# Antibody changes against a Lar family restriction alleviation protein

The target was the Lar family restriction alleviation protein of Massiliimalia timonensis.

Target sequence: MKTNKLFSCPFCGGQAELKQVNVYGRCGYRVTCTKCHCSTNLIATGINILNNEEITTEVAQNRAVSLWQKRTKQSIIQKRC

Starting antibody Fv, numbered sequentially along each chain: VH: QVQLVQSGAEVKKPGSSVKVSCKASGGTSKKLEISWVRQAPGQGLEWMGWINIRDGKTNYAQKFQGRVIITADESSNTAYMELNSLKSEDTAVYYCAKEGIAVYSPYSSDFTSVIYIWGQGTMVTVSS VL: DIVLTQTPLSLPVSLGDQASISCRSSQSLVYEEGGTGLHWYLQKPGQSPKLLIYKVSDRFSGVPDRFSGSGSGTDFTLKISRVEAEDLGVYFCSQIDLDAVTTFGAGTKLELK

The two are predicted to dock like this:
Amino acid sequence: MKTNKLFSCPFCGGQAELKQVNVYGRCGYRVTCTKCHCSTNLIATGINILNNEEITTEVAQNRAVSLWQKRTKQSIIQKRC
Amino acid sequence: QVQLVQSGAEVKKPGSSVKVSCKASGGTSKKLEISWVRQAPGQGLEWMGWINIRDGKTNYAQKFQGRVIITADESSNTAYMELNSLKSEDTAVYYCAKEGIAVYSPYSSDFTSVIYIWGQGTMVTVSS
Amino acid sequence: DIVLTQTPLSLPVSLGDQASISCRSSQSLVYEEGGTGLHWYLQKPGQSPKLLIYKVSDRFSGVPDRFSGSGSGTDFTLKISRVEAEDLGVYFCSQIDLDAVTTFGAGTKLELK
């Protein structure tokens, strides 16, 4: 999924950005507001040991964007610092 | 299911090097994070480092930095561990092991990395 | 480096006994995001290690429910409610940090009295 149509931040109206974050030596993805820094959950890439399915870069990015586009308190975590 | 098959046992002299191979077969094993772990006779497990096969990035335990080289050939689904300047205390079984993630929900960030598949081990004996 | 201290190092039991193994980390394994990367392995004589418990308390596929893990922060425990002959061997705890550095405890040998 392309990221060129991210909705503005539901809290402050700021521009949103798809971010890559490294954790456990793996790429993860979340959408973050560039102004107030609220964000979706971090979605990991890798092979899930529970079902042996791969979470690819494209899948993880699409999941992060989907969470952001819902624009609800449950899908977006407001940063406190 | 993915299996990890390692190269055979080796006997080496002090000062030489050893290169152990680890071939992943079955499943979708092309996209592997592989760790290397050794175990001296009668002793515990010692993590040496890992490789992300897709991008070739490595991380080495400080104890082995400068002596270990971990590489991969993505086309053959094979990882390699080379240990240089061997000493008698390097006598051990060397395991390769596959890492994955553990996550219940597709949208959850409550995950961890975990070693969950181990090769059969390769005995490396270093003696004069 | 995160150090894992296992106790006891040797645990003699009779079949049917309950067994309890402790793993203590040198620093908290609780992170703001991500689960706690504390795992338990069993190595039976002459075999490679096998995953038993991941993420403190979750049983891997095929692991009997007589195995349970618990703990938080720095203190973790593996329990076996009724030891069977197939449970004998060496138990290792491990941790992986956010930088993907893994360390192991020294191991606990579960053996018959």
């Amino acid at each position: 999924m392309k990221t060129n149509k991210l909705f503005s931040c539901p809290f402050c109206g700021g521009q949103a950005e798809l971010k890559q974050v490294n954790v456990y030596g793996r790429c993860g993805y979340r959408v973050t507001c560039t102004k107030c820094h609220c964000s979706t959950n971090l979605i990991a890439t890798g092979i899930n040991i529970l079902n042996n399915e791969e979470i690819t870069t494209e899948v993880a990015q699409n999941r992060a964007v989907s969470l952001w586009q819902k624009r609800t308190k449950q899908s977006i975590i407001q940063k406190r610092c | 299911q993915v299996q990890l098959v390692q190269s055979g046992a080796e006997v080496k002299k002090p000062g030489s090097s050893v290169k152990v191979s680890c071939k992943a077969s079955g499943g979708t094993s092309k996209k592997l994070e592989i760790s290397w772990v050794r175990q001296a006779p009668g002793q515990g497990l010692e993590w040496m480092g890992w490789i992300n096969i897709r991008d070739g990035k490595t991380n080495y335990a400080q104890k082995f930095q400068g002596r270990v080289i971990i590489t991969a050939d993505e086309s053959s689904n094979t990882a390699y561990m080379e240990l240089n300047s061997l000493k008698s205390e390097d006598t051990a079984v060397y395991y390769c092991a596959k890492e994955g993630i553990a996550v219940y929900s597709p949208y959850s960030s409550d995950f961890t990395s975990v070693i969950y598949i181990w090769g059969q081990g390769t005995m490396v004996t270093v003696s004069s | 480096d995160i150090v894992l201290t296992q106790t006891p190092l040797s645990l003699p039991v009779s079949l049917g006994d309950q067994a309890s193994i402790s793993c203590r980390s040198s620093q908290s394994l609780v992170y703001e995001e991500g689960g706690t990367g504390l795992h338990w392995y069993l190595q039976k004589p002459g075999q490679s290690p096998k995953l038993l418990i991941y993420k403190v308390s979750d049983r891997f596929s095929g692991v009997p429910d007589r195995f349970s893990g618990s703990g938080s922060g720095t203190d973790f425990t593996l329990k076996i409610s009724r030891v069977e002959a197939e449970d004998l061997g060496v138990y290792f705890c491990s941790q992986i940090d956010l930088d993907a550095v893994t360390t192991f405890g020294a191991g606990t040998k579960l053996e018959l009295k």

All structures and binding changes described here were computed, and none was observed experimentally.

## The light-chain loops and the start of CDR-H3

Changing light-chain alanine 100 to threonine, in CDR-L3, produced unaltered predicted binding. Both residues rested against target Tyr24, so the larger, polar side chain apparently fitted but added little. The starting design remained the running best.

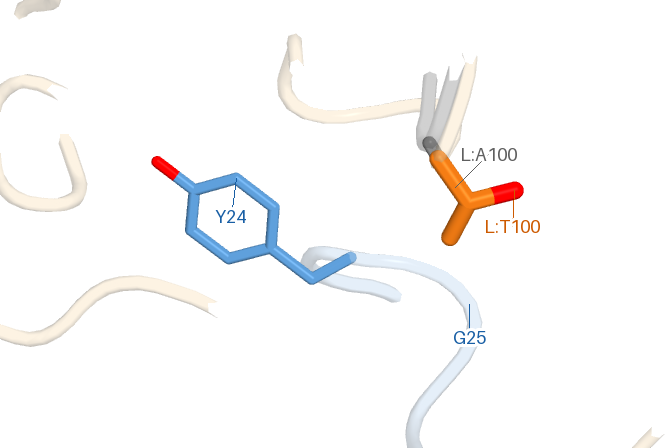
Light-chain alanine 100 to threonine near target Tyr24 and Gly25, with the old side chain gray, the new one orange and the target blue. Only one of the repeated predictions is pictured each time, with dashes for its possible hydrogen bonds; a bond that most other predictions lack is treated as absent in the text.

For the mutant carrying light-chain glutamate 32 to lysine, predicted association was on par with the running best. Neither residue made lasting contact with the target, which probably explained why this CDR-L1 position tolerated a charge reversal.

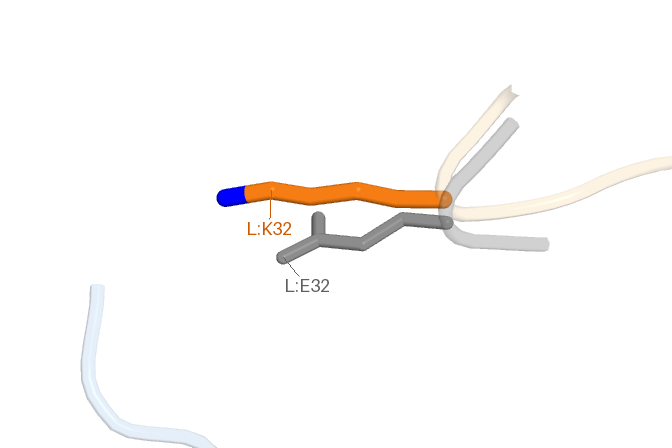
Light-chain glutamate 32 to lysine, with no target residue close enough to show.

The heavy-chain isoleucine 101 to valine mutant paralleled the running best in modelled binding. The shorter CDR-H3 side chain still lay against target Arg26, Gly46 and Asn48, and the backbone kept its hydrogen bonds to the backbone of target Ile47 and Ile49. Nearby, heavy-chain Val103 traded packing on target Asn48 for Ile55.

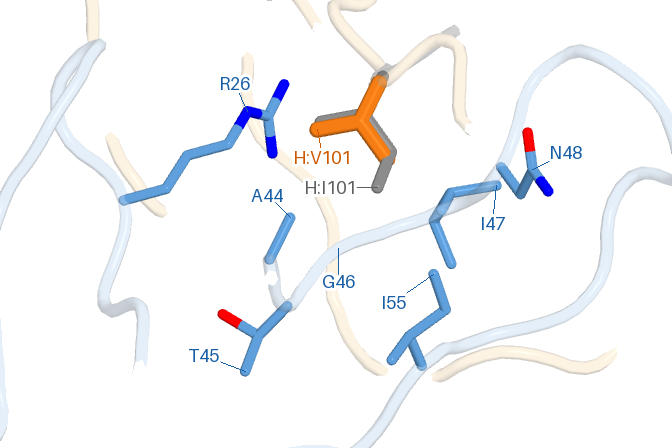
Heavy-chain isoleucine 101 to valine among target Arg26 and Ala44 through Asn48.

Changing heavy-chain lysine 98 to asparagine left predicted binding intact. The lysine, at the base of CDR-H3, had only grazed target Ile47, so little was lost when asparagine fell out of contact. Elsewhere, light-chain Glu33 picked up packing against target Leu42.

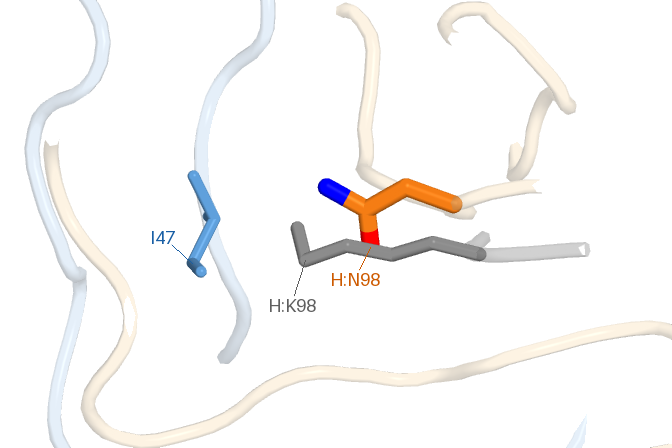
Heavy-chain lysine 98 to asparagine near target Ile47.

What light-chain glycine 35 to serine produced was essentially unchanged computed binding. This CDR-L1 position hydrogen-bonded to target Tyr24 through its backbone, which serine could do as well as glycine. Light-chain Leu98 also gained contact with target Val23, without evident benefit.

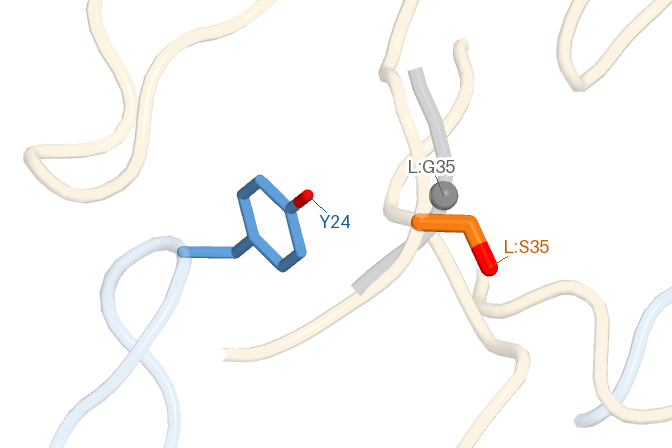
Light-chain glycine 35 to serine beside target Tyr24.

## The middle of CDR-H3

With heavy-chain serine 109 changed to threonine, predicted association was level with the running best. Serine had sat against target Asn41, whereas threonine only brushed Asn41 and Ile77. Heavy-chain Pro106 meanwhile reached target Leu67, perhaps offsetting the looser fit.

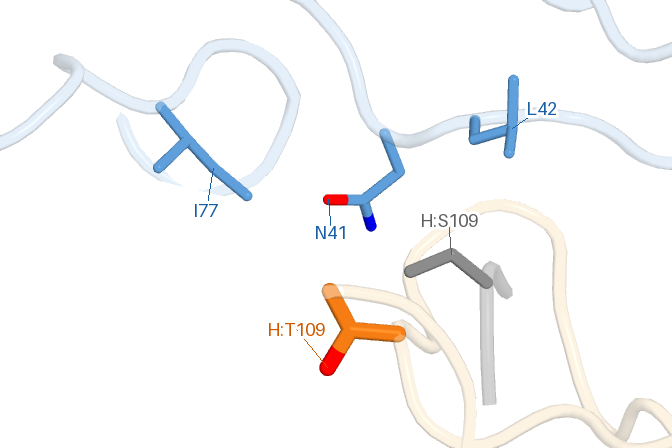
Heavy-chain serine 109 to threonine near target Asn41, Leu42 and Ile77.

A mutant combining heavy-chain tyrosine 107 to phenylalanine with serine 108 to glycine matched the running best in modelled binding. Phenylalanine kept the packing against helical Arg63 and Leu67 of the target, suggesting that the ring mattered more than the hydroxyl, and its backbone gained a hydrogen bond to target Asn41. Position 108 skimmed target Leu42 before and after, and heavy-chain Arg54 formed a salt bridge with target Glu54.

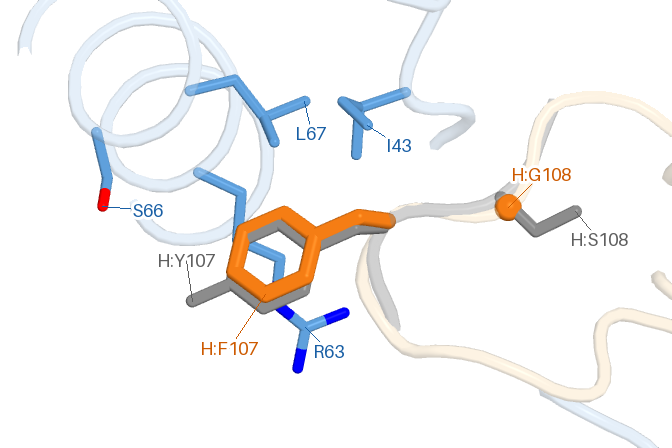
Heavy-chain tyrosine 107 to phenylalanine and serine 108 to glycine, with target Ile43, Arg63, Ser66 and Leu67.

## Acidic residues near the target's arginines

Introducing heavy-chain glutamate 33 to alanine, in CDR-H1, left predicted binding about the same. Glutamate had packed against target Arg26 and formed a salt bridge with it, while alanine hardly reached it. Heavy-chain Lys31 also lost contact with target Glu54. Pairing charges means stripping water from both, so this bridge may have contributed little overall.

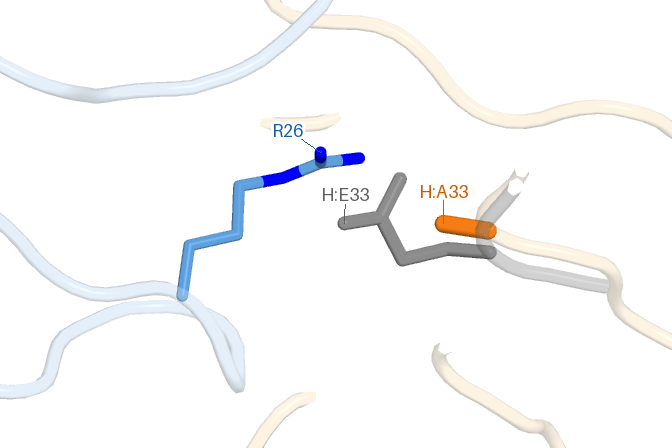
Heavy-chain glutamate 33 to alanine facing target Arg26.

Changing heavy-chain glutamate 99 to aspartate produced no clear shift in computed binding. Both CDR-H3 residues made only glancing contact with target Arg26, and the shorter one preserved the negative charge.

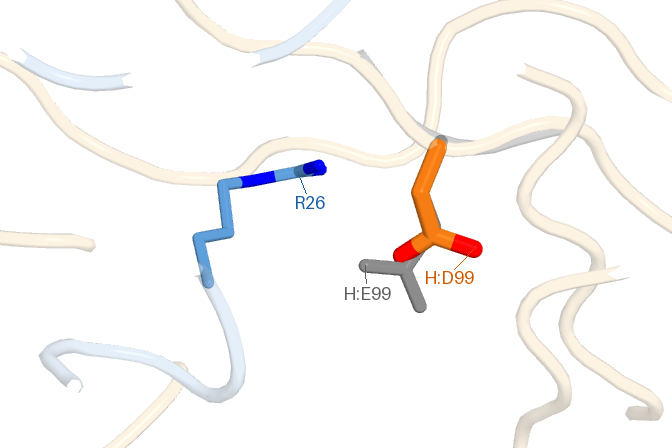
Heavy-chain glutamate 99 to aspartate near target Arg26.

For the mutant carrying light-chain glutamate 33 to glutamine, predicted association was comparable to the running best. A salt bridge from CDR-L1 to target Arg30 gave way to a hydrogen bond with the backbone of target Leu42, plausibly an even exchange. None of the changes so far was carried forward.

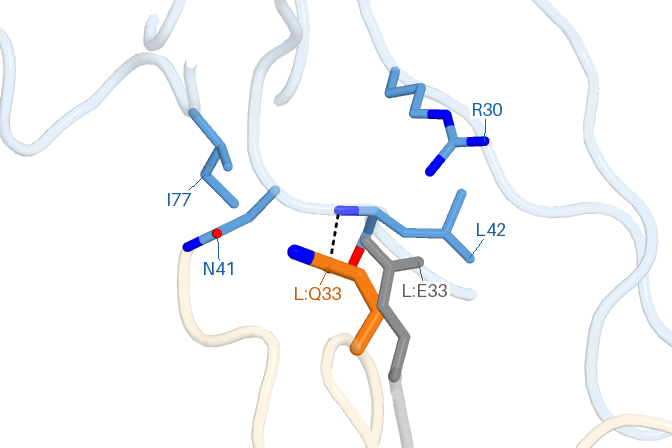
Light-chain glutamate 33 to glutamine near target Arg30, Asn41, Leu42 and Ile77.

## CDR-H3 and the surface around target Ile49 and Arg26

The heavy-chain tyrosine 116 to aspartate mutant outperformed the running best in predicted binding. Both residues, at the end of CDR-H3, lay against target Ile49, so the contacts did not explain the gain. The target's excess of positive charge might have favored an added acid. This mutant became the running best.

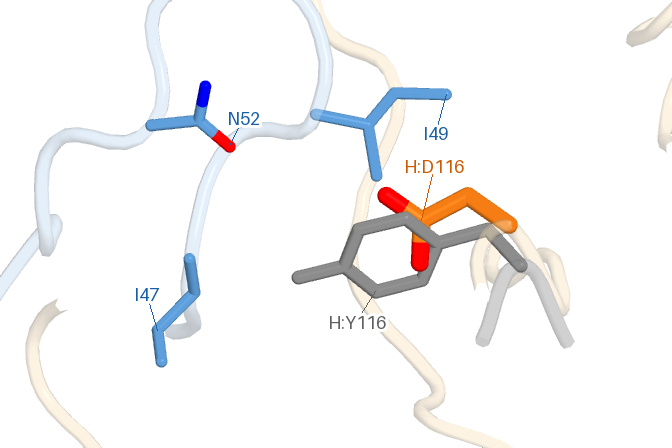
Heavy-chain tyrosine 116 to aspartate near target Ile47, Ile49 and Asn52.

Introducing heavy-chain serine 113 to aspartate lowered predicted binding. Serine had packed against target Tyr24 and hydrogen-bonded to Arg26; aspartate kept the packing and made a salt bridge with that arginine. Burying a charge beside an aromatic ring may have cost more than the bridge returned, especially with heavy-chain Glu33 already paired to Arg26. Serine was retained.

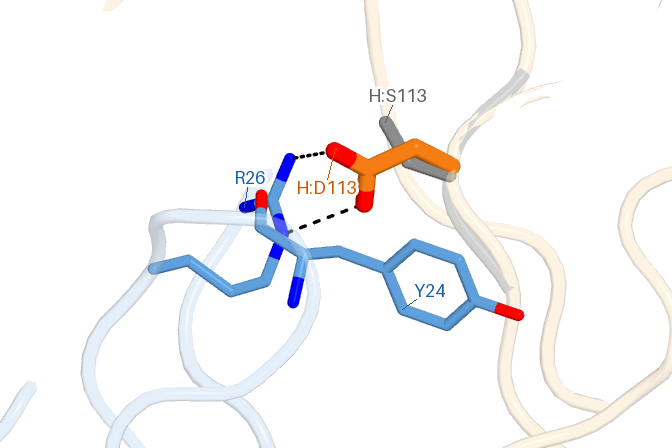
Heavy-chain serine 113 to aspartate beside target Tyr24 and Arg26.

What heavy-chain glycine 100 to threonine produced was weaker modelled binding. The backbone hydrogen bond to target Arg26 survived, the new side chain pressed against target Ile47 and Ile49, and heavy-chain Ile101 gained packing on Ile47. However, heavy-chain Ala102 and Val114 lost target Ile49, and light-chain Tyr54 lost target Leu50. The added bulk seemed to disturb the surrounding fit, and glycine stayed.

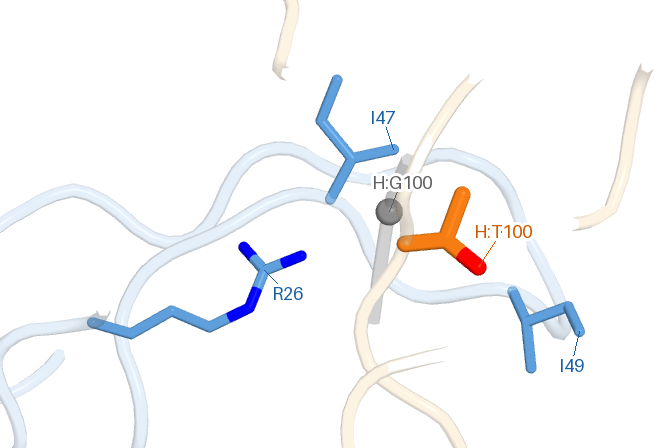
Heavy-chain glycine 100 to threonine against target Arg26, Ile47 and Ile49.

For the mutant carrying heavy-chain serine 105 to glutamate, predicted association was favored over the running best. Neither residue touched the target consistently, so direct contacts offered no explanation. Longer-range attraction to the basic target, or an effect on loop shape, was possible. Glu105 joined Asp116 in the running best.

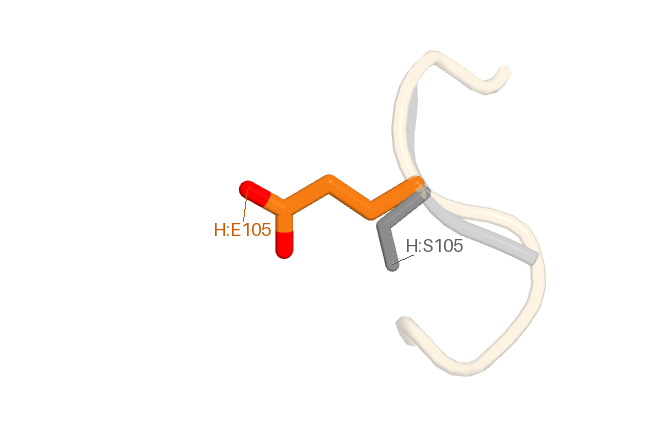
Heavy-chain serine 105 to glutamate, with no target residue close enough to show.

The mutant returning heavy-chain aspartate 116 to tyrosine paralleled the running best in computed binding. Either residue packed against target Ile49, which light-chain Tyr54 now contacted again. With Glu105 present, aspartate thus showed no clear advantage, so its earlier benefit may have depended on context. The running best kept Asp116.

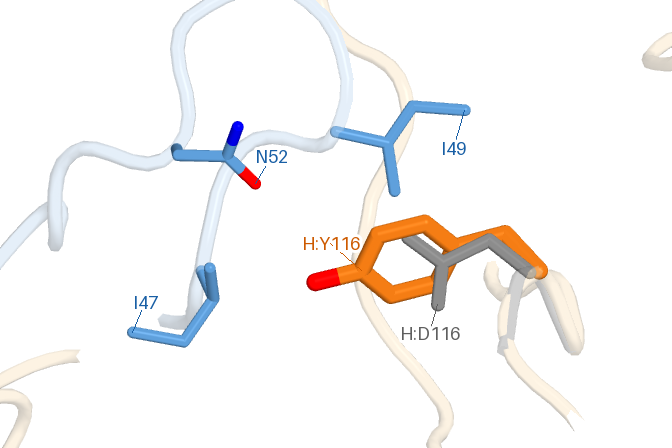
Heavy-chain aspartate 116 to tyrosine near target Ile47, Ile49 and Asn52.

## CDR-L1 beside target Tyr24

Introducing light-chain glycine 34 to leucine together with glycine 37 to proline raised predicted binding. Position 34, previously out of contact, now lightly touched target Val23, Tyr24 and Leu42, while position 37 grazed Tyr24 as before. Heavy-chain Ala102 gained packing against target Leu50, but light-chain Glu33 lost its packing on target Leu42, and light-chain Gly35 its hydrogen bond to Tyr24.

Replacing flexible glycines may have steadied the loop, and leucine may have suited the hydrophobic surface, but neither change was tested alone. Both were carried forward.

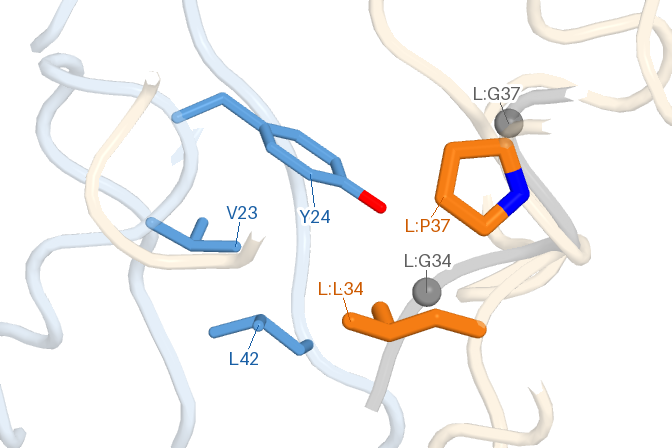
Light-chain glycine 34 to leucine and glycine 37 to proline near target Val23, Tyr24 and Leu42.

## The interface as a whole

The best design combined heavy-chain Glu105 and Asp116 with light-chain Leu34 and Pro37. Its predicted binding was far better than that of the starting antibody, and its interface was modelled with confidence.

Final sequence: VH: QVQLVQSGAEVKKPGSSVKVSCKASGGTSKKLEISWVRQAPGQGLEWMGWINIRDGKTNYAQKFQGRVIITADESSNTAYMELNSLKSEDTAVYYCAKEGIAVYEPYSSDFTSVIDIWGQGTMVTVSS VL: DIVLTQTPLSLPVSLGDQASISCRSSQSLVYEELGTPLHWYLQKPGQSPKLLIYKVSDRFSGVPDRFSGSGSGTDFTLKISRVEAEDLGVYFCSQIDLDAVTTFGAGTKLELK

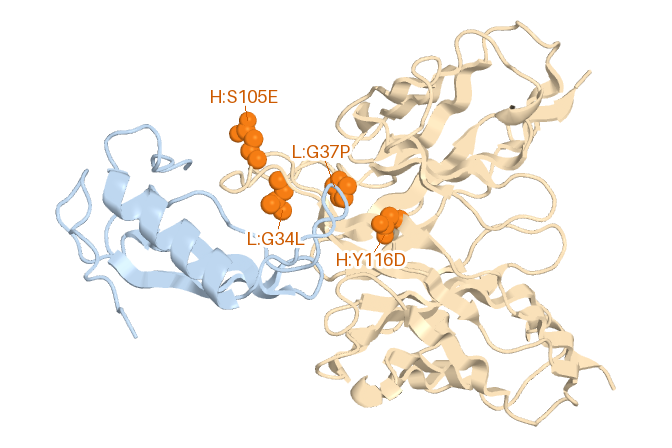
The final complex, with the target pale blue, the antibody pale orange and the changed side chains as orange spheres.

The predictions favored keeping CDR-H3 closely fitted to target residues 46 to 50. Heavy-chain positions 100, 101 and 103 supplied backbone hydrogen bonds, with glycine preferred over threonine at 100 and either isoleucine or valine suitable at 101. Heavy-chain Ala102 and Val114, with light-chain Tyr54 and Phe60, provided nonpolar cover for target Ile49 and Leu50.

Target Tyr24 was the other focus, surrounded by heavy-chain Phe111 and Ser113 and light-chain Ile96, Leu98 and Ala100. Here the predictions favored small, neutral serine at heavy-chain 113 and the leucine and proline pair in CDR-L1. Either aromatic ring tried at heavy-chain 107 served against target Arg63 and Leu67.

Added negative charge was favored at heavy-chain 105, away from direct contact, and less certainly at 116, while the salt bridges from Glu33 of either chain appeared individually dispensable. The predictions argued against adding bulk at heavy-chain 100 or an acid at 113, even though both created new interactions with the target.